# Editing a nanobody against a four helix bundle protein

The surface this nanobody covers lies along the helices of its target, a four helix bundle protein from Alphaproteobacteria. It is a strip of hydrophobic side chains, bordered by polar groups and flanked by arginines. Every structure and outcome described here is computed, and none has been measured at the bench.

Target sequence: MTLAESCYAFTKPFPREEMFGLTSQIRRAAASVAANIAEGHGRESTVSFVHFLRIAQGSLKELETHLLPSGRVGLTQPEPLNAIVKRCESVGRQLRALIRSLQRRVEIEKGSR

Starting nanobody: QVQLQESGGGLEQPGGSLRLSCATSGVTLSNSVMGWYRQAPGKQRELVATFFLSEPINYADFVEGRFTISRDNAKNTVYLQMNGLRPEDTAVYYCHAYTARSPDEPADEYWGQGTQVTVSS

Predicted structure:
């Protein structure tokens, strides 16, 4: 299950009045993570790939920022919230690892000029 | 050394199914983008599906929900489940990794040798 699908399921029981509030913000931020990874992968430049991966990191941070209030205002139980937060932490670790290895490739490409 | 070895191709009828496998070695999964590409004779190699973070991240439009990319962590193997096969899917299918040989090395691209998929017309 993708992060975006997990966030869709996580917000599905939210009250209808959150349709254009936290539900929308969480779903939009989660979709933006995946969209920016895919956009970066479609580019033919390592520098561009890193650029879009860093945008995805920003979207992941935005997602985390919206998830915390969901628990504090009682929109969700602790277990579903903890599960999605752990998923975000895993995504964050893997994004950092990929960016690091690609940044090393960027430095090699710059050094050969 | 990164090595990718495809298998599971073959001849199939329209509407049939195949499961392609890509056995990997030397791949660091936490910083690898894995994918499947295909190339028909006389055509450019084109993306089929990509996978990162244990998740599919992209499918080409022509897939139309018929193919699924997945992983078996225990076997270090990436799969492409191909359903609803069409004659237009006839091509050599290549496994691809955008990865580093070790965590401190720069990322690079690695390709398998390919496996032939033929769908009769």
């Amino acid at each position: 299950m993708t992060l975006a699908e997990s966030c869709y399921a996580f917000t599905k029981p939210f009250p209808r009045e959150e349709m254009f509030g936290l539900t929308s913000q969480i779903r939009r931020a989660a979709a933006s993570v995946a969209a920016n990874i895919a956009e970066g992968h479609g580019r033919e430049s390592t520098v561009s790939f890193v650029h879009f991966l860093r945008i995805a990191q920003g979207s992941l941070k935005e997602l985390e920022t919206h998830l915390l209030p969901s628990g504090r205002v009682g929109l969700t139980q602790p277990e579903p919230l903890n599960a999605i937060v752990k998923r975000c932490e895993s995504v964050g670790r893997q994004l950092r690892a990929l960016i690091r290895s690609l940044q090393r490739r960027v430095e090699i490409e710059k050094g050969s000029r | 050394q990164v090595q990718l070895q495809e298998s599971g191709g073959g001849l199939e009828q329209p509407g049939g199914s195949l499961r392609l496998s890509c056995a990997t070695s030397g791949v660091t999964l936490s910083n690898s983008v894995m994918g499947w590409y295909r190339q028909a004779p006389g055509k450019q190699r084109e993306l089929v599906a990509t996978f990162f973070l244990s998740e599919p991240i992209n499918y080409a439009d022509f897939v139309e929900g018929r193919f699924t990319i997945s992983r078996d962590n225990a076997k270090n193997t990436v799969y492409l489940q191909m359903n609803g096969l069409r004659p237009e899917d006839t091509a050599v299918y290549y496994c691809h990794a955008y990865t580093a040989r070790s965590p401190d090395e720069p990322a690079d691209e690695y390709w398998g040798q390919g496996t032939q998929v033929t769908v009769s017309s």

Numbering runs sequentially along each chain, without an antibody scheme. At the start, the binder's CDR2 loop covers target I37, V91, Q94, L95 and L98, CDR1 lies over H41 and A97, and CDR3 reaches F49 and the stretch from S101 to I108. Each mutant is made from, and compared with, the best design so far, called the parent sequence.

## E105S

What happens when the binder's E105, in CDR3, becomes serine? Predicted binding stays about the same. Glutamate only grazes target S101 and R104, as does serine, so the charge seems to contribute little. The edit is not carried forward.

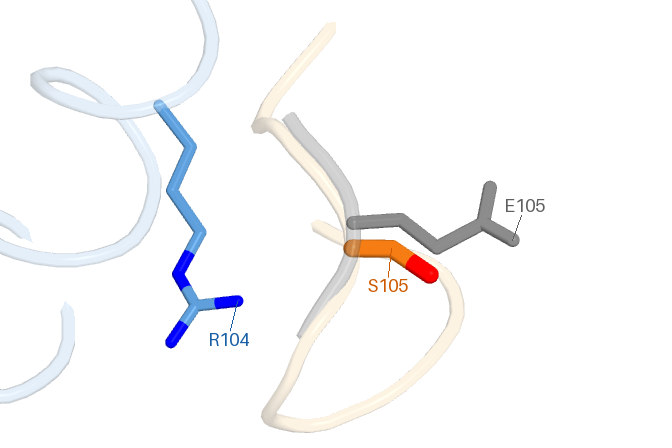
E105S beside target R104, with the old side chain in gray, the new one in orange and the target in blue. These views use one predicted model apiece and draw its polar contacts as dashes; only those that persist from model to model count as bonds in the text.

## L53N

How does asparagine fare in place of the binder's L53, in CDR2? It is predicted to strengthen binding. Leucine rests against target V91 and Q94; asparagine keeps both contacts and adds a hydrogen bond to Q94, a pairing of amides that may explain the gain. Nearby, binder E55 picks up target L3, and binder I57 picks up target A34. This mutant becomes the parent sequence.

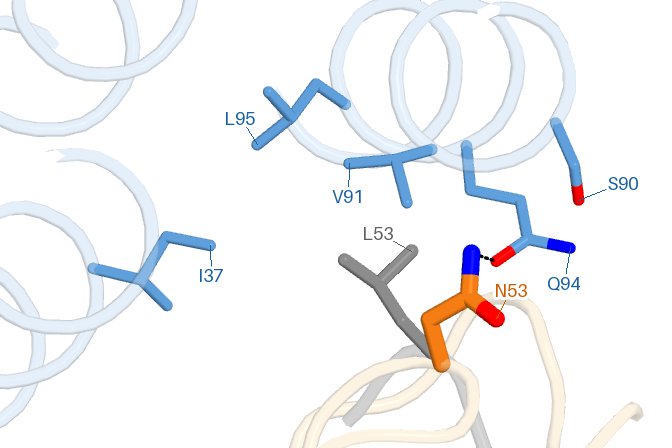
L53N among target I37, S90, V91, Q94 and L95.

## I57V

What if the binder's I57 is shortened by one carbon, to valine? The edit is expected to hurt. Isoleucine sits against target A34, I37 and A38, which valine hardly reaches, so length appears to matter on this hydrophobic patch. Contacts with target F49 and H41 appear elsewhere, while binder Y98 loses target L102. I57 stays.

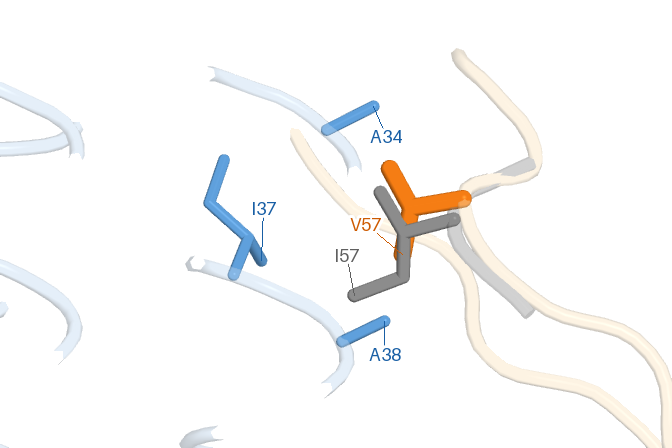
I57V facing target A34, I37 and A38.

## S30R and D104A

What comes of pairing S30R in CDR1 with D104A in CDR3? The mutant is a far poorer predicted binder. In the parent sequence, S30 touches target Q94 and D104 forms a salt bridge with target R104; the mutant cannot be placed reliably on the target. Both edits make the binder more positive against an arginine-rich surface, a possible cause, but their effects cannot be separated. Neither is kept.

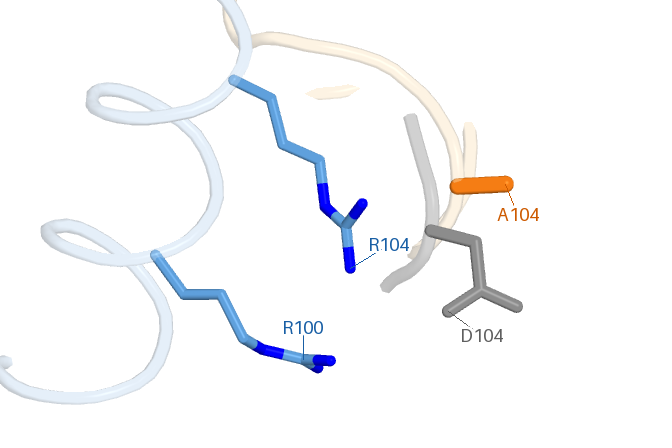
D104A laid onto the parent's pose, near target R100 and R104.

## P106F

How does the binder respond when its P106 becomes phenylalanine? This is predicted to weaken binding greatly. Proline nestles against target R104, R105 and I108, whereas the mutant has no dependable bound arrangement. Proline also restricts the backbone, so the swap may both loosen CDR3 and crowd the helix. P106 remains.

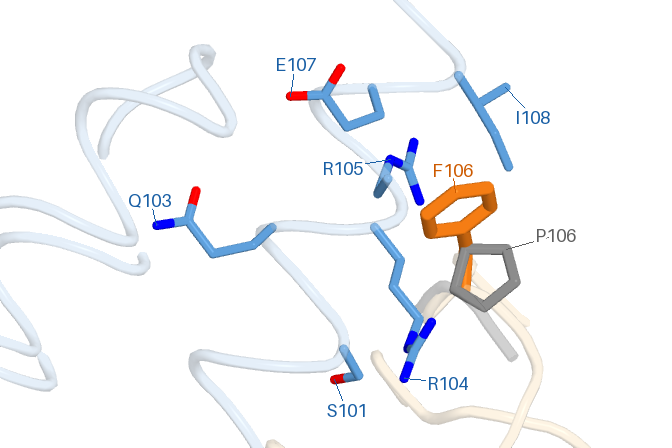
P106F overlaid on the parent's pose, with target S101, R104, R105 and I108.

## F52I and D104M

What about F52I in CDR2 together with D104M in CDR3? The pair is expected to hurt badly. The ring of binder F52 lies across target I37, Q94, L95 and L98, and binder D104 pairs with target R104. With both replaced, the nanobody's position becomes uncertain. Lost hydrophobic coverage, lost charge or both could be responsible, and the parent sequence stands.

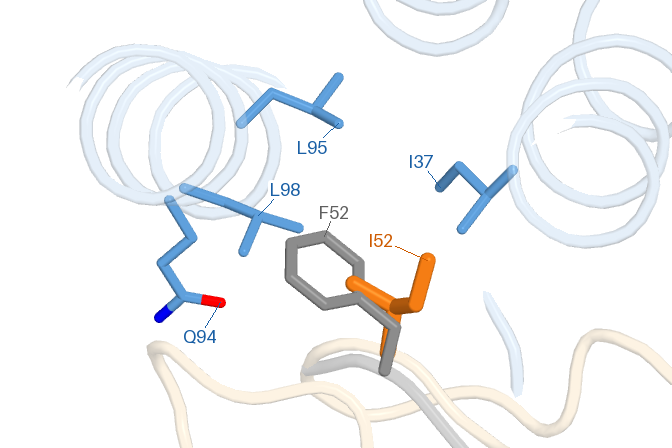
F52I set onto the parent's pose, among target I37, Q94, L95 and L98.

## N53R

What does arginine do in place of the binder's N53? It makes a much poorer predicted binder. Asparagine fits against target V91 and hydrogen bonds to Q94, but arginine yields no trustworthy complex. It may be too long for the space, and its charge may be unwelcome near target R87 and R93. The edit is dropped.

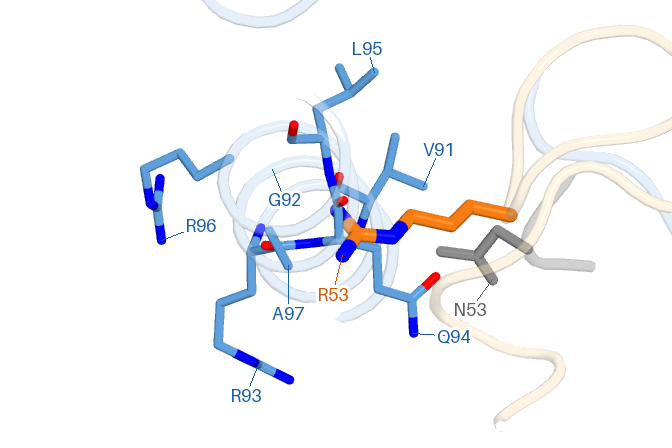
N53R laid onto the parent's pose, beside the target helix from V91 to A97.

## Y98W and E105S

Where do two CDR3 edits, Y98W and E105S, lead? Together they are expected to help. Binder Y98 contacts target F49, L102 and R105; tryptophan keeps F49 and L102, and binder Y37 now meets target H41. Binder S105 remains as peripheral as the glutamate it replaces.

Since E105S alone makes little difference in the starting design, Y98W is the likelier cause, perhaps because its broader ring suits the hydrophobic patch. Both edits enter the parent sequence.

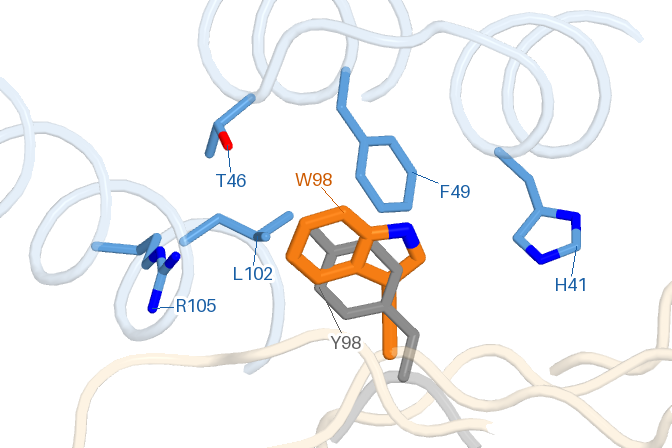
Y98W with target H41, T46, F49, L102 and R105.

## D108N

What follows when the binder's D108 becomes asparagine? The edit is predicted to weaken binding sharply. Aspartate forms a salt bridge with target R105, and the mutant has no reliable placement. Because asparagine is nearly the same size but neutral, the missing charge is the natural explanation. D108 is retained.

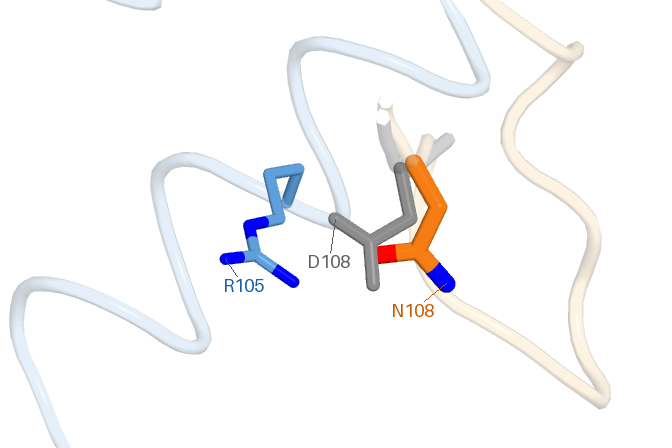
D108N overlaid on the parent's pose, opposite target R105.

## S30G

And if the binder's S30 is reduced to glycine? Predicted binding is essentially unchanged. In this parent sequence serine only brushes target Q94, and glycine does likewise, while binder N31 gains contact with Q94. The serine side chain seems dispensable, but the edit is not adopted.

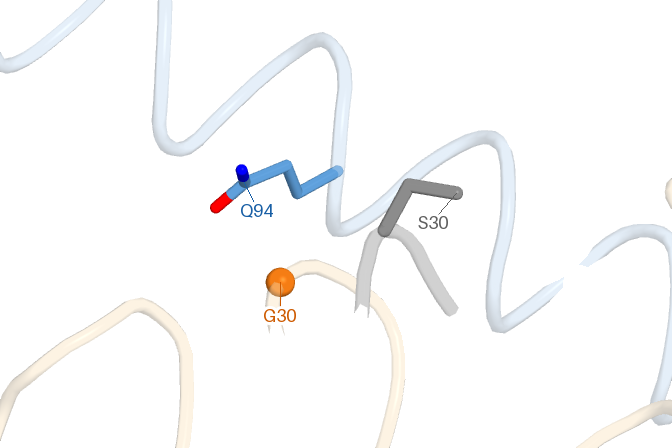
S30G next to target Q94.

## S32F

What is the effect of phenylalanine at the binder's S32, also in CDR1? It is expected to hurt severely. Serine has no consistent contact with the target, and the mutant cannot be positioned with confidence, so the contacts do not explain the result. A bulky ring might disturb the loop's own shape. S32 stays.

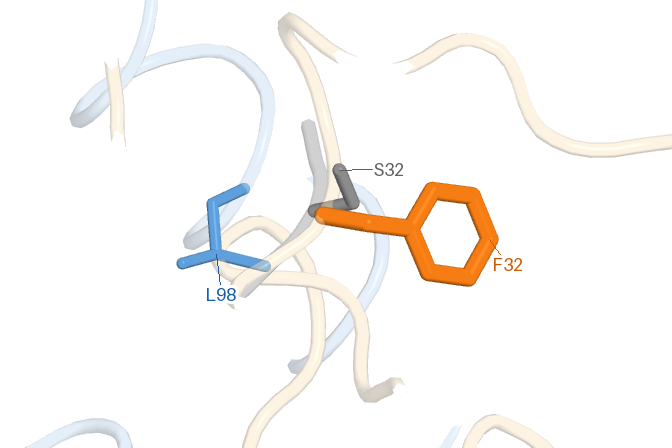
S32F set onto the parent's pose, near target L98.

## F52L

How does leucine compare with the binder's F52? The mutant is a far poorer predicted binder. Phenylalanine spans target I37, Q94, L95 and L98, while leucine leaves the complex ill defined. This single edit suggests that being hydrophobic is not enough here, and that the site favors the breadth of an aromatic ring. F52 is kept.

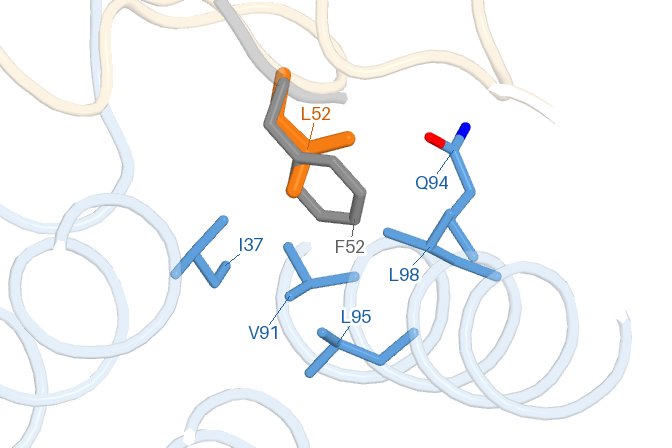
F52L laid onto the parent's pose, among target I37, V91, Q94, L95 and L98.

## N53K

What happens with lysine at the binder's position 53? It is predicted to weaken binding greatly. In the current parent sequence, N53 hydrogen bonds to target S90 and Q94 and leans on V91; with lysine, no convincing pose emerges. As with arginine, a long, positive side chain seems ill suited to this spot. The parent sequence is unchanged.

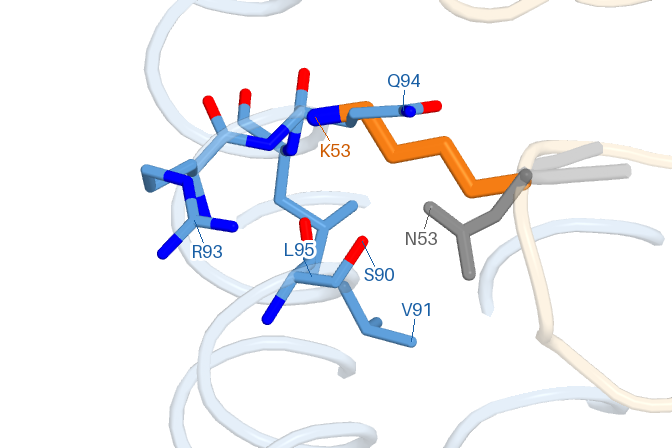
N53K overlaid on the parent's pose, with target S90, V91, R93, Q94 and L95.

## N53S

And with serine in place of the binder's N53? This mutant is a far better predicted binder. Serine keeps the hydrogen bond to target Q94 but gives up the one to S90, along with the packing against V91 and Q94. The salt bridge from binder D104 to target R104 also disappears.

These losses do not explain a gain. Possibly a smaller polar residue lets CDR2 settle more comfortably while still engaging Q94. S53 joins the parent sequence.

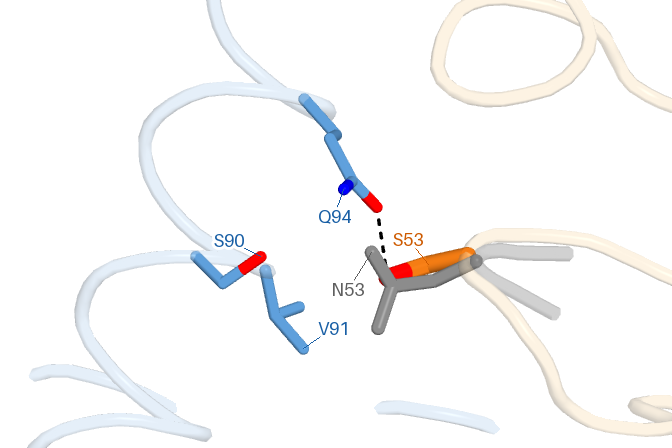
N53S beside target S90, V91 and Q94.

## S53L and E55R

What results from combining S53L and E55R in CDR2? They are expected to hurt a great deal. Binder S53 hydrogen bonds to target Q94, while binder E55 touches target T2 and L3, hydrogen bonds to the L3 backbone and forms a salt bridge with R87. The mutant has no credible docked position.

Leucine lacks the hydroxyl, and arginine would bring like charges together. The starting design does dock with L53, which casts suspicion on E55R, though that edit is not tested alone. Both are discarded.

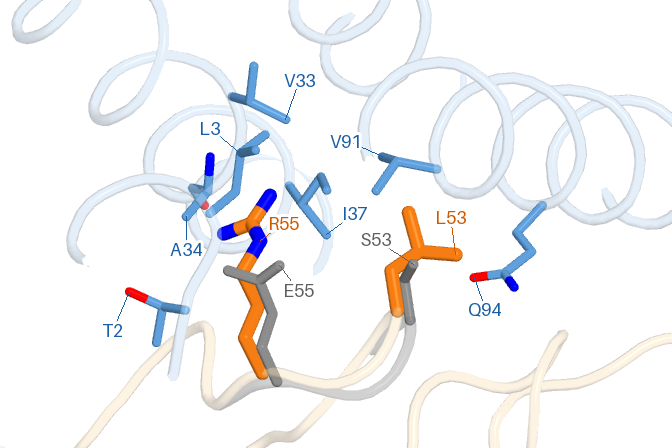
E55R and S53L set onto the parent's pose, with target T2, L3, I37, V91 and Q94.

## S53R

How does arginine fare when it replaces the binder's S53? Once more it gives a much poorer predicted binder. Serine's hydrogen bond to target Q94 gives way to an uncertain complex, supporting the idea that length, positive charge or both are unfavorable here. S53 remains.

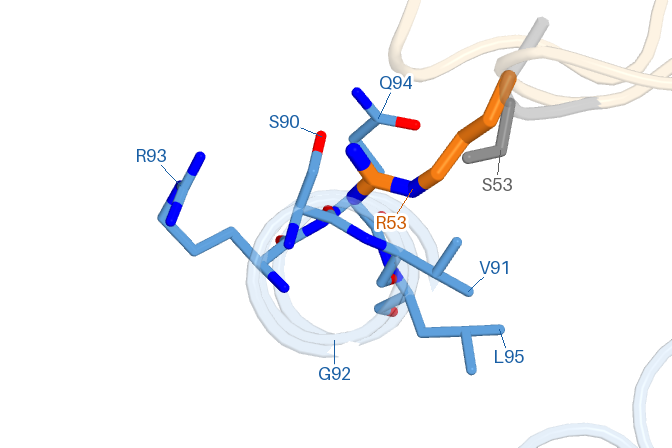
S53R laid onto the parent's pose, along the target helix from S90 to L95.

## S53V and P106T

What do S53V in CDR2 and P106T in CDR3 do together? They are predicted to weaken binding greatly. Valine touches target Q94 but loses serine's hydrogen bond. Threonine keeps proline's contacts with target R104, R105 and I108, and binder T50 gains a hydrogen bond to target H41. The lost bond to Q94 or a more flexible CDR3 could be the cause, and neither edit can be singled out. Neither is carried forward.

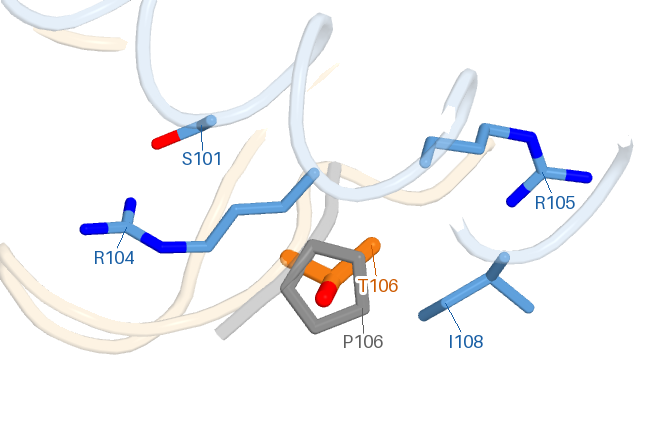
P106T against target S101, R104, R105 and I108.

## What this target wants from a binder

The best design is the N53S mutant, which differs from the start by L53S, Y98W and E105S and is a far better predicted binder, with a confidently modelled interface.

Final sequence: QVQLQESGGGLEQPGGSLRLSCATSGVTLSNSVMGWYRQAPGKQRELVATFFSSEPINYADFVEGRFTISRDNAKNTVYLQMNGLRPEDTAVYYCHAWTARSPDSPADEYWGQGTQVTVSS

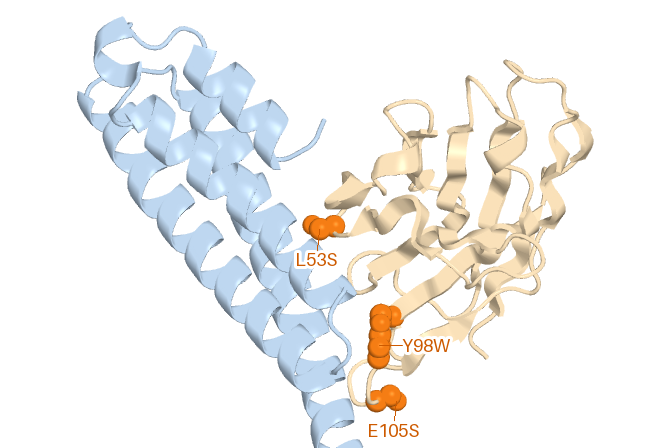
The final complex, with the target in pale blue, the binder in pale orange and the side chains changed by L53S, Y98W and E105S as orange spheres.

The predictions favor aromatic rings over the hydrophobic strip: binder F52 on target I37, L95 and L98, and probably tryptophan at binder position 98 on target F49 and L102. Beside them, binder position 57 does better with isoleucine than valine for reaching target A34 and I37. At binder position 53 they favor a small, neutral side chain that hydrogen bonds to target Q94, with serine ahead of asparagine and asparagine ahead of leucine.

At the flanks, the favored design sets acids against arginines. The case for binder D108 with target R105 rests on a single edit, while that for binder E55 with target R87 rests on a paired one. The salt bridge from binder D104 appears optional, since the best design lacks it. Binder P106 fits against the target helix, next to the backbone hydrogen bond between binder A107 and target S101.

The predictions argue against long, positive side chains at binder position 53, smaller aliphatic ones at 52 or 57, phenylalanine at 32 or 106, and loss of the charge at 108. They are largely indifferent to glycine at 30 or serine at 105, both on the rim of the interface.